Substitutions in a nanobody against a DUF4440 domain-containing protein

The target was a DUF4440 domain-containing protein from Pseudomonadota, possibly a single domain of it.

Target sequence: MARQGTERVWARALRDEEKAAIAERCERFVREEFKPRFLPQIRVTEFNYPVDIFGKWRGGQYSFIERFRSGFADNLGEEFDEAFTRLDHREDCLTETRFDVMWRRHTGRWFLLHAALTLEEALERVRTDELLWPIS

Starting nanobody, numbered sequentially rather than by an antibody scheme: QLQLVESGGGLVQPGGSLRLSCEASGFTFRLHRMGWYRQAPGKQRELVAYIYPLKITDYADSVKGRFTISRDNAKNTVYLQMNSLRPEDTAIYYCAKALSLGSPDRSPYWGKGTPVTVSS

Predicted starting complex, target first:
Amino acid sequence: MARQGTERVWARALRDEEKAAIAERCERFVREEFKPRFLPQIRVTEFNYPVDIFGKWRGGQYSFIERFRSGFADNLGEEFDEAFTRLDHREDCLTETRFDVMWRRHTGRWFLLHAALTLEEALERVRTDELLWPIS
Amino acid sequence: QLQLVESGGGLVQPGGSLRLSCEASGFTFRLHRMGWYRQAPGKQRELVAYIYPLKITDYADSVKGRFTISRDNAKNTVYLQMNSLRPEDTAIYYCAKALSLGSPDRSPYWGKGTPVTVSS
Repeated sequence: MARQGTERVWARALRDEEKAAIAERCERFVREEFKPRFLPQIRVTEFNYPVDIFGKWRGGQYSFIERFRSGFADNLGEEFDEAFTRLDHREDCLTETRFDVMWRRHTGRWFLLHAALTLEEALERVRTDELLWPIS
Repeated sequence: QLQLVESGGGLVQPGGSLRLSCEASGFTFRLHRMGWYRQAPGKQRELVAYIYPLKITDYADSVKGRFTISRDNAKNTVYLQMNSLRPEDTAIYYCAKALSLGSPDRSPYWGKGTPVTVSS
């Protein structure tokens, strides 16, 4: 444990096995909750349209991401990803795994909505709070 | 097929009001975020107002207090009430289903928009 004996703070990073288990649970949530509601099928258009919803770790942050494909003539078929909800692991929760649930505003900036939730509590908020739903 | 049809634009004097409408079809309207963008001549398209399925709203700073976004899920329609209009509000206004978060060049664009001119 890293300790701040005047210079160090207690912290716990997730192990790879913990990250894999969390990802598996979140991918099941996407498959069972988000995809049936928000992306039951791909609808091709002349604009940007959603083609996938998935999750991804980056360090201690797990993002829910929507992938879009362009139907515009000048970049037809180009894809891009937009993270719309993020779970930030709390390293200061030494005996439990807890997350801050982050909302992404229209400015692209992240704001804390719910602090220090368990994974299941966080996913319930993601299921029910429209600020945390896919962009499409 | 997805369609978004904007209407209600026009010419108005500074301080005036307009109400824009957007009729949607081809998707489950009540489940999706909706918004209004605008593009002035020589400028990039920018978000104006944003409304969630359960009617939480968010606005660009430049229009807060003057513009109100609303939705009627029974009519598959989104509205933009624009009050206290200024010449800098002059733009083509576009309705959108999917919205870029932080990059206007990735914003979804639909239809031809509805032009608004604020001029004396």

All structures and effects on binding described here were computed predictions, not measurements.

The first candidate, H32S/L101F, came out far ahead of the start in the prediction and became the current lead. In CDR3, Leu101 had rested against target Arg104 and Ile135. Phe101 kept both and also reached Glu82, Phe84, Arg105, His106 and Gly108. In CDR1, His32 had hydrogen bonded to the backbone of target Ser136, a residue that Ser32 only grazed. The larger ring at 101 plausibly filled its site better, but neither substitution was tried alone.

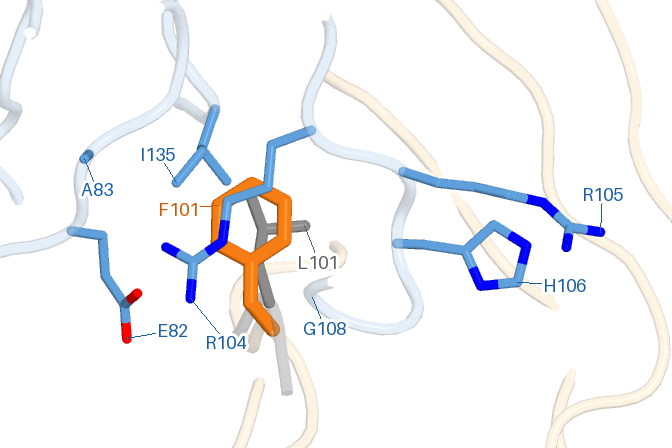
L101F among target residues including Glu82, Arg104 and Ile135, with the old side chain gray, the new one orange and the target's residues blue. Throughout, dashed lines are the polar contacts of just the one model drawn; a bond that most other predictions lack is treated as absent in the text.

R106I left predicted binding about the same and was not kept. The binder's Arg106, in CDR3, had lain against target Phe80, while isoleucine found no lasting partner. That contact apparently contributed little in this background.

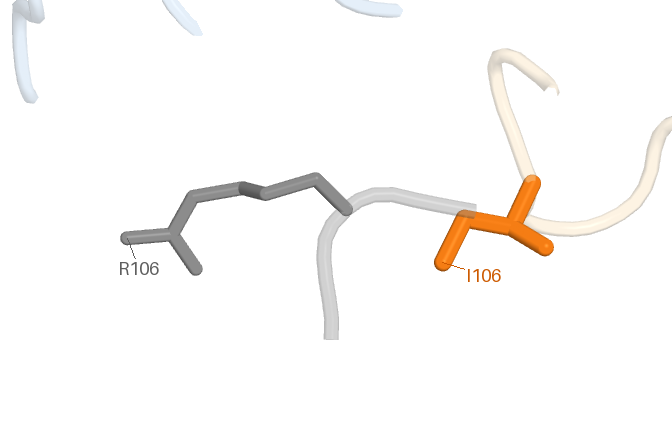
R106I, with the old binder laid onto the new pose and no target residue near enough to draw.

R33K/Y50F was strongly disfavored by the calculation. Arg33 in CDR1 had hydrogen bonded to the backbone of target Trp133 and leaned on Ile135, and lysine kept only the Ile135 contact. Position 50 in CDR2 met target His106 with either ring, while the binder's Phe101 lost touch with target Glu82. Lysine may have lacked the reach and geometry for arginine's hydrogen bond, although the missing tyrosine hydroxyl could also have mattered.

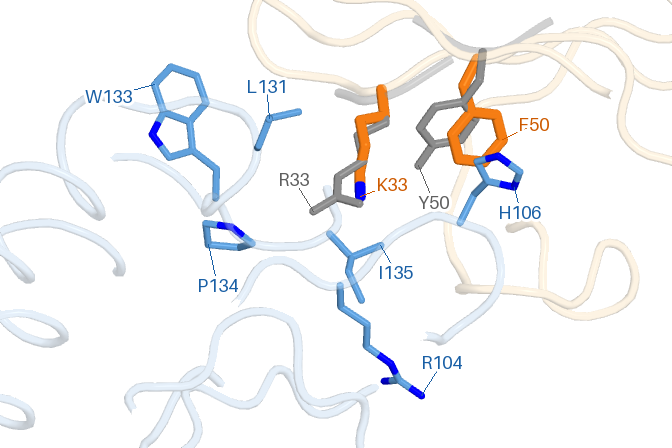
R33K/Y50F with target residues including His106, Trp133 and Ile135.

Y52F was predicted to impair binding. The CDR2 ring still sat against target Glu130 and Leu131, but the hydrogen bond to target Trp103 disappeared. Since only a hydroxyl was removed, that bond was the likely reason for preferring tyrosine.

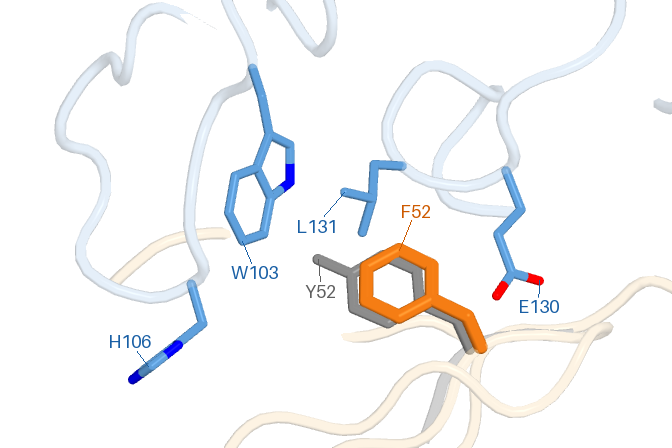
Y52F with target Trp103, His106, Glu130 and Leu131.

L31N/Y50W came out far behind the current lead in the prediction. Leu31 in CDR1 had nestled against target Arg37 and Phe38, whereas asparagine only brushed them and Ser136. The binder's Trp50 met target His106 just as tyrosine had. Losing a hydrophobic contact was one plausible cost, and accommodating a bulkier ring was another.

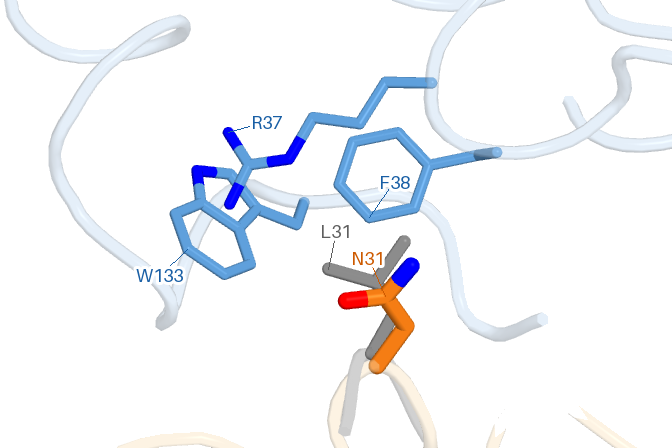
L31N beside target Arg37, Phe38 and Trp133.

The calculation strongly disfavored R33D/K55S. The nanobody adopted a different pose, in which Asp33 formed a salt bridge with target Arg105 and a hydrogen bond to His106, replacing arginine's contacts with Trp133 and Ile135. In CDR2, Ser55 lost lysine's faint contact with target Glu130. An attractive new charge pair evidently did not make up for the arrangement it replaced.

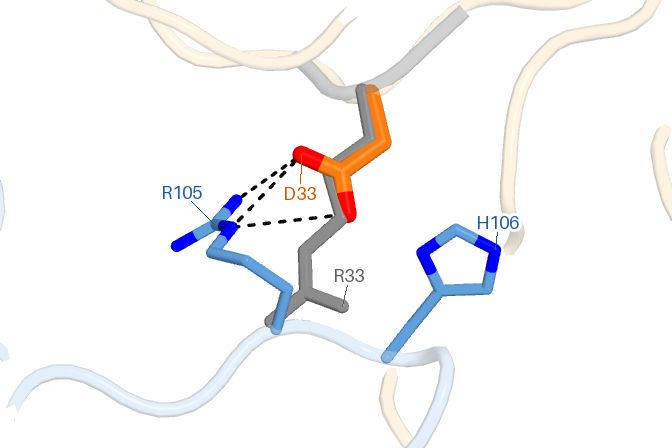
R33D with target Arg105 and His106, the old binder laid onto the new pose.

I56L came out level in the prediction, so the current lead stayed. This CDR2 position kept its backbone hydrogen bond to target Glu130 and its contact with Leu131, losing only the packing against Glu130. A bond made by the main chain can survive a side-chain swap, which may explain the tolerance.

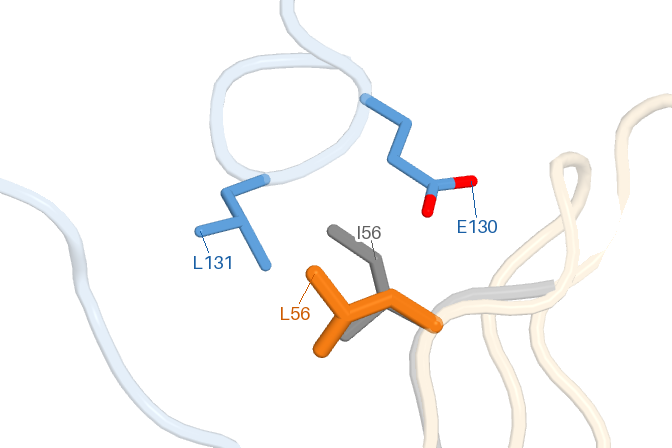
I56L beside target Glu130 and Leu131.

R33M/Y52R was predicted to impair binding severely. It replaced the two binder side chains that had hydrogen bonded to target Trp133 and Trp103. The nanobody could not be placed reliably on the target, so there were no trustworthy new contacts to interpret.

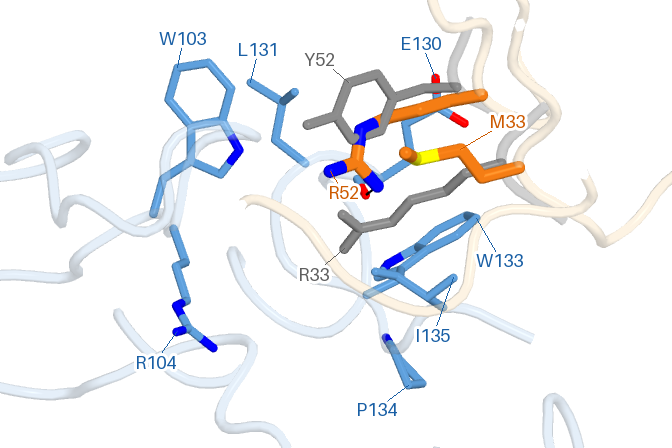
R33M/Y52R with target residues including Trp103, Glu130, Trp133 and Ile135.

K55G was predicted to improve binding and was carried into the current lead. Lys55 had only skimmed target Glu130, while Gly55 made a backbone hydrogen bond to it. Glycine allows backbone angles that are costly for other residues, and it probably let the CDR2 turn settle around the glutamate. That seemed to count for more than a positive charge nearby.

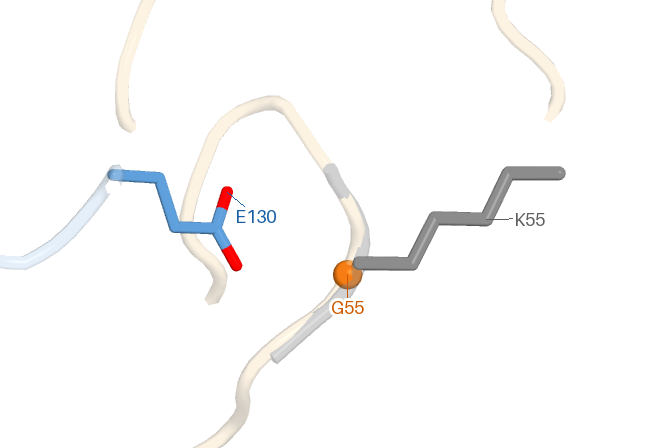
K55G next to target Glu130.

G26W/Y52L fell far behind this new lead in the prediction. Gly26 in CDR1 had made a backbone hydrogen bond to target Arg43, and tryptophan held no stable contact. Leu52 stayed against target Glu130 and Leu131 but could not hydrogen bond to Trp103. The binder's Leu31 and Phe101 also lost target Phe38 and Gly108, respectively. The result agreed with Y52F, though both substitutions may have contributed.

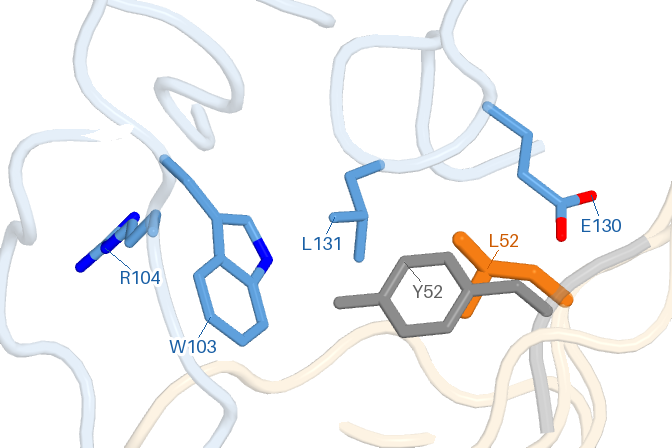
Y52L with target Trp103, Arg104, Glu130 and Leu131.

Y52D/P108W was heavily disfavored by the calculation. Asp52 touched target Trp103 without the hydrogen bond and gave up Glu130 and Leu131. In CDR3, Trp108 lost proline's light contacts with target Phe47, Asn48 and Phe72. The pose shifted, and gains such as a salt bridge from binder Arg30 to target Glu130 came with losses at target Phe38, His106 and Trp133. A short acidic side chain was probably a poor substitute for a ring lying beside a glutamate.

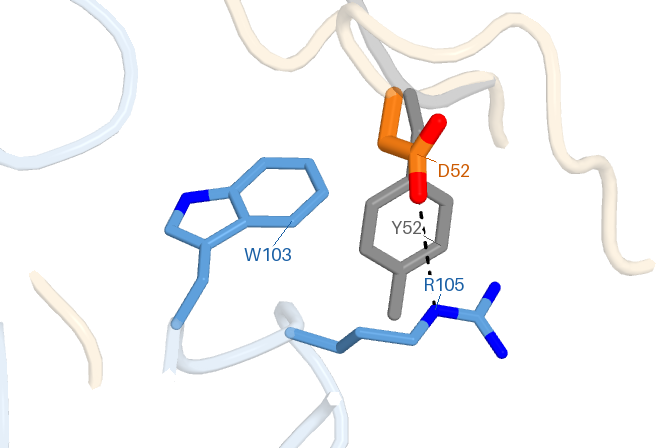
Y52D with target Trp103 and Arg105, the old binder laid onto the new pose.

G26F/G55Y was predicted to impair binding. The glycines' backbone hydrogen bonds, to target Arg43 and Glu130 respectively, both vanished, and neither ring found a steady partner. The binder's Arg30 and Leu31 picked up target Glu130, but its Arg33 let go of Trp133 and Ile135. Bulk at one or both glycine positions seemed to disturb the surrounding loops.

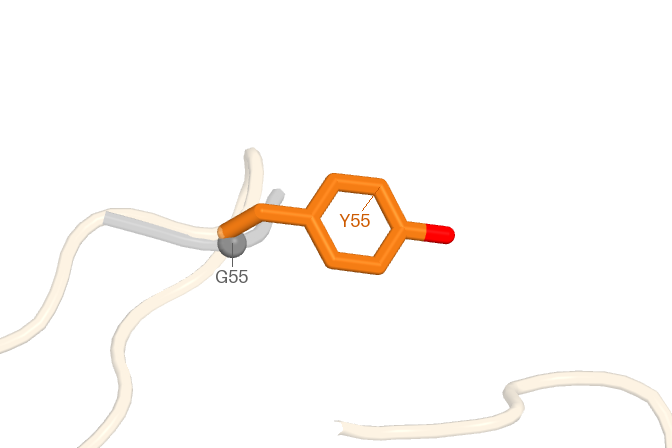
G55Y, with the old binder laid onto the new pose and no target residue within drawing range.

I56Y/P108Y was favored by the calculation and became the current lead. Tyr56 kept the backbone bond to target Glu130 and the contact with Leu131, and its ring extended to Trp103. Tyr108 exchanged proline's light contacts for a glancing one with target His106. Nearby in CDR3, Leu99 moved from target Phe68 to Phe47, and Ser100 settled against Phe68 and Phe80, while binder Leu47 and Asp58 stopped packing against target His106. The gain could have come from the new ring contact, the CDR3 adjustment or both.

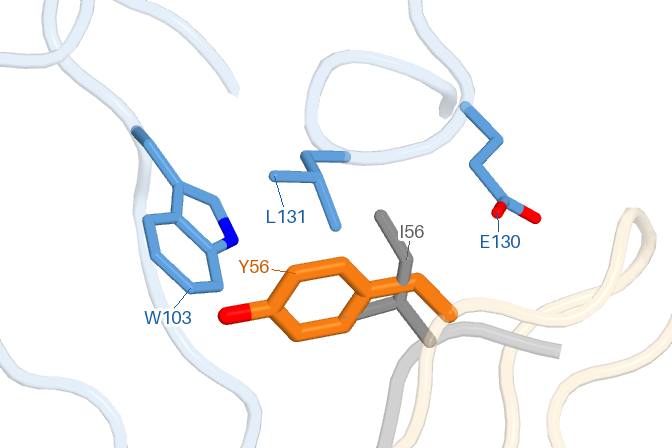
I56Y with target Trp103, Glu130 and Leu131.

G26E/K97T came out far behind in the prediction. Glu26 stayed loosely near target Arg43 but lost the backbone hydrogen bond, despite the complementary charge. Lys97 in CDR3 had hydrogen bonded to the backbone of target Ser136, which the shorter threonine did not reach. The pose shifted, and binder Ser32 also lost a bond that it made to Ser136 in the current lead. Loosening the hold at either site could have caused the drop.

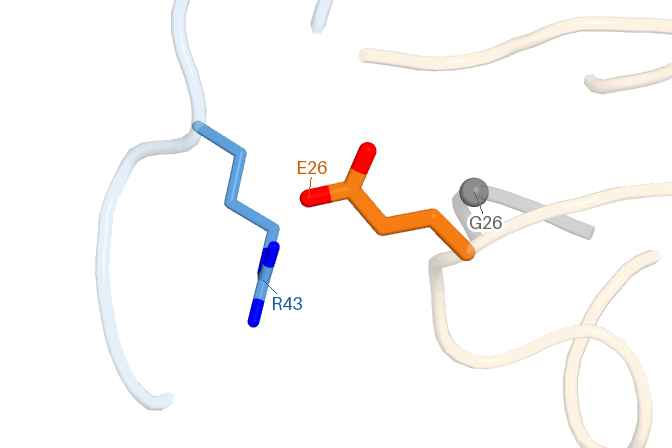
G26E beside target Arg43.

Y56S made no appreciable difference to predicted binding, and the current lead kept tyrosine. Serine gave up the contacts with target Trp103 and Leu131, but retained the backbone bond to Glu130 and added side-chain hydrogen bonding and packing there. Either the polar contact compensated, or the ring at 56 had never been essential.

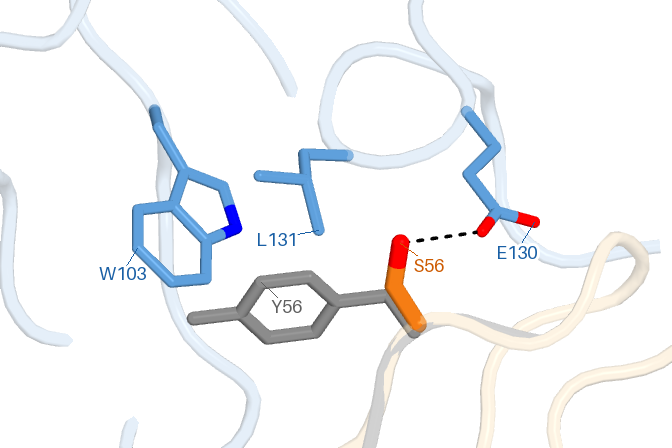
Y56S with target Trp103, Glu130 and Leu131.

Y56S/L99G was disfavored by the calculation. Ser56 made the same contacts as when it was tried alone, which pointed to position 99 as the cause. Leu99 had lain against target Phe47, whereas glycine only grazed Phe68 and Ile135. The likely costs were lost hydrophobic packing and a floppier CDR3.

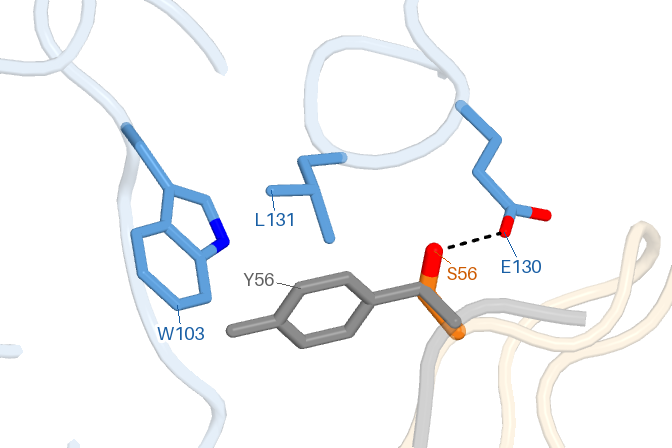
The Y56S substitution of this pair, with target Trp103, Glu130 and Leu131.

L99F/R106H came out behind in the prediction. Phe99 still met target Phe47. In the current lead, binder Arg106 lay against target Phe72, formed a salt bridge with Asp74, hydrogen bonded to Asn75 and bonded through its backbone to Asn48. Histidine kept Asn48 and Phe72, but lost Asn75 and made only a hydrogen bond to Asp74. Arginine had different partners when R106I proved neutral, so it may have become more valuable since, though an effect of Phe99 could not be excluded.

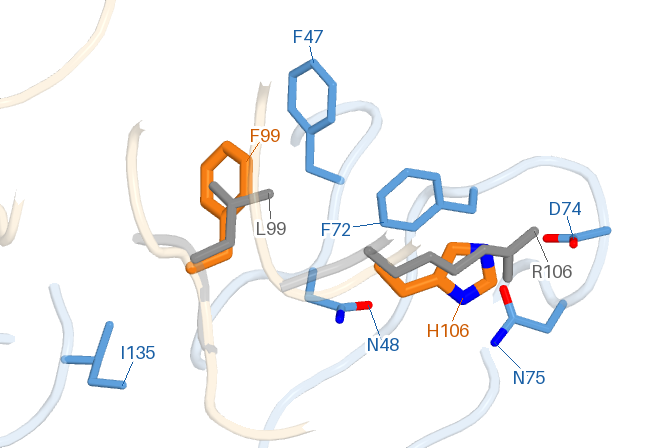
L99F/R106H with target residues including Phe47, Phe72, Asp74 and Asn75.

R33G/R106G was predicted to impair binding greatly. Neither glycine maintained contact with the target, so the CDR1 hold on Trp133 and Ile135 went along with the CDR3 network around Asp74. New contacts from binder Leu47 and Tyr52 to target His106 did not offset this. Every candidate that replaced Arg33 fared much worse, but each also carried another substitution.

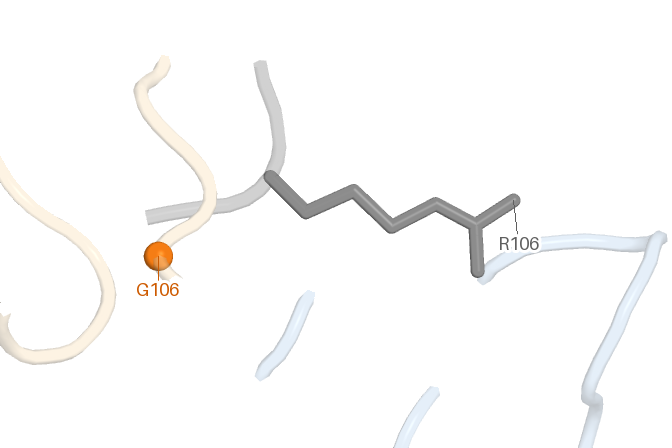
R106G, with the old binder laid onto the new pose and no target residue close enough to show.

The best design overall carried H32S/K55G/I56Y/L101F/P108Y. It came out far ahead of the start in the prediction, with a confidently modelled interface.

Final sequence: QLQLVESGGGLVQPGGSLRLSCEASGFTFRLSRMGWYRQAPGKQRELVAYIYPLGYTDYADSVKGRFTISRDNAKNTVYLQMNSLRPEDTAIYYCAKALSFGSPDRSYYWGKGTPVTVSS

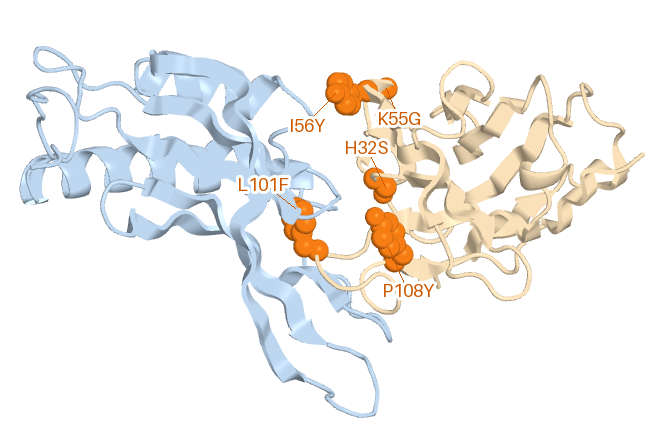
The whole final complex, with the target pale blue, the binder pale orange and the side chains that differ from the start as orange spheres.

Taken together, the predictions favored a CDR2 that held target Glu130 through the backbone of binder residues 54 to 56. The clearest preferences, each supported by a single substitution, were glycine at 55 and tyrosine at 52, whose hydroxyl reached target Trp103. Position 56 was more permissive. Binder Asp58 paired with target Arg105 but was never varied.

In CDR3, the calculation favored a hydrophobic side chain such as leucine at 99, facing target Phe47. Paired substitutions gave less direct support for phenylalanine at 101 against target Phe84, Arg104 and Ile135, lysine at 97 reaching Ser136, and arginine at 106 beside Asp74. Similar evidence in CDR1 favored arginine at 33 for the backbone of target Trp133, leucine at 31 against Phe38, and glycine at 26 next to Arg43.

The changes to avoid, by these predictions, were adding bulk at the binder's Gly26 or Gly55, stripping the side chain from Leu99, and replacing Tyr52 or Arg33, even with close chemical relatives. New salt bridges did not rescue candidates that gave up these contacts.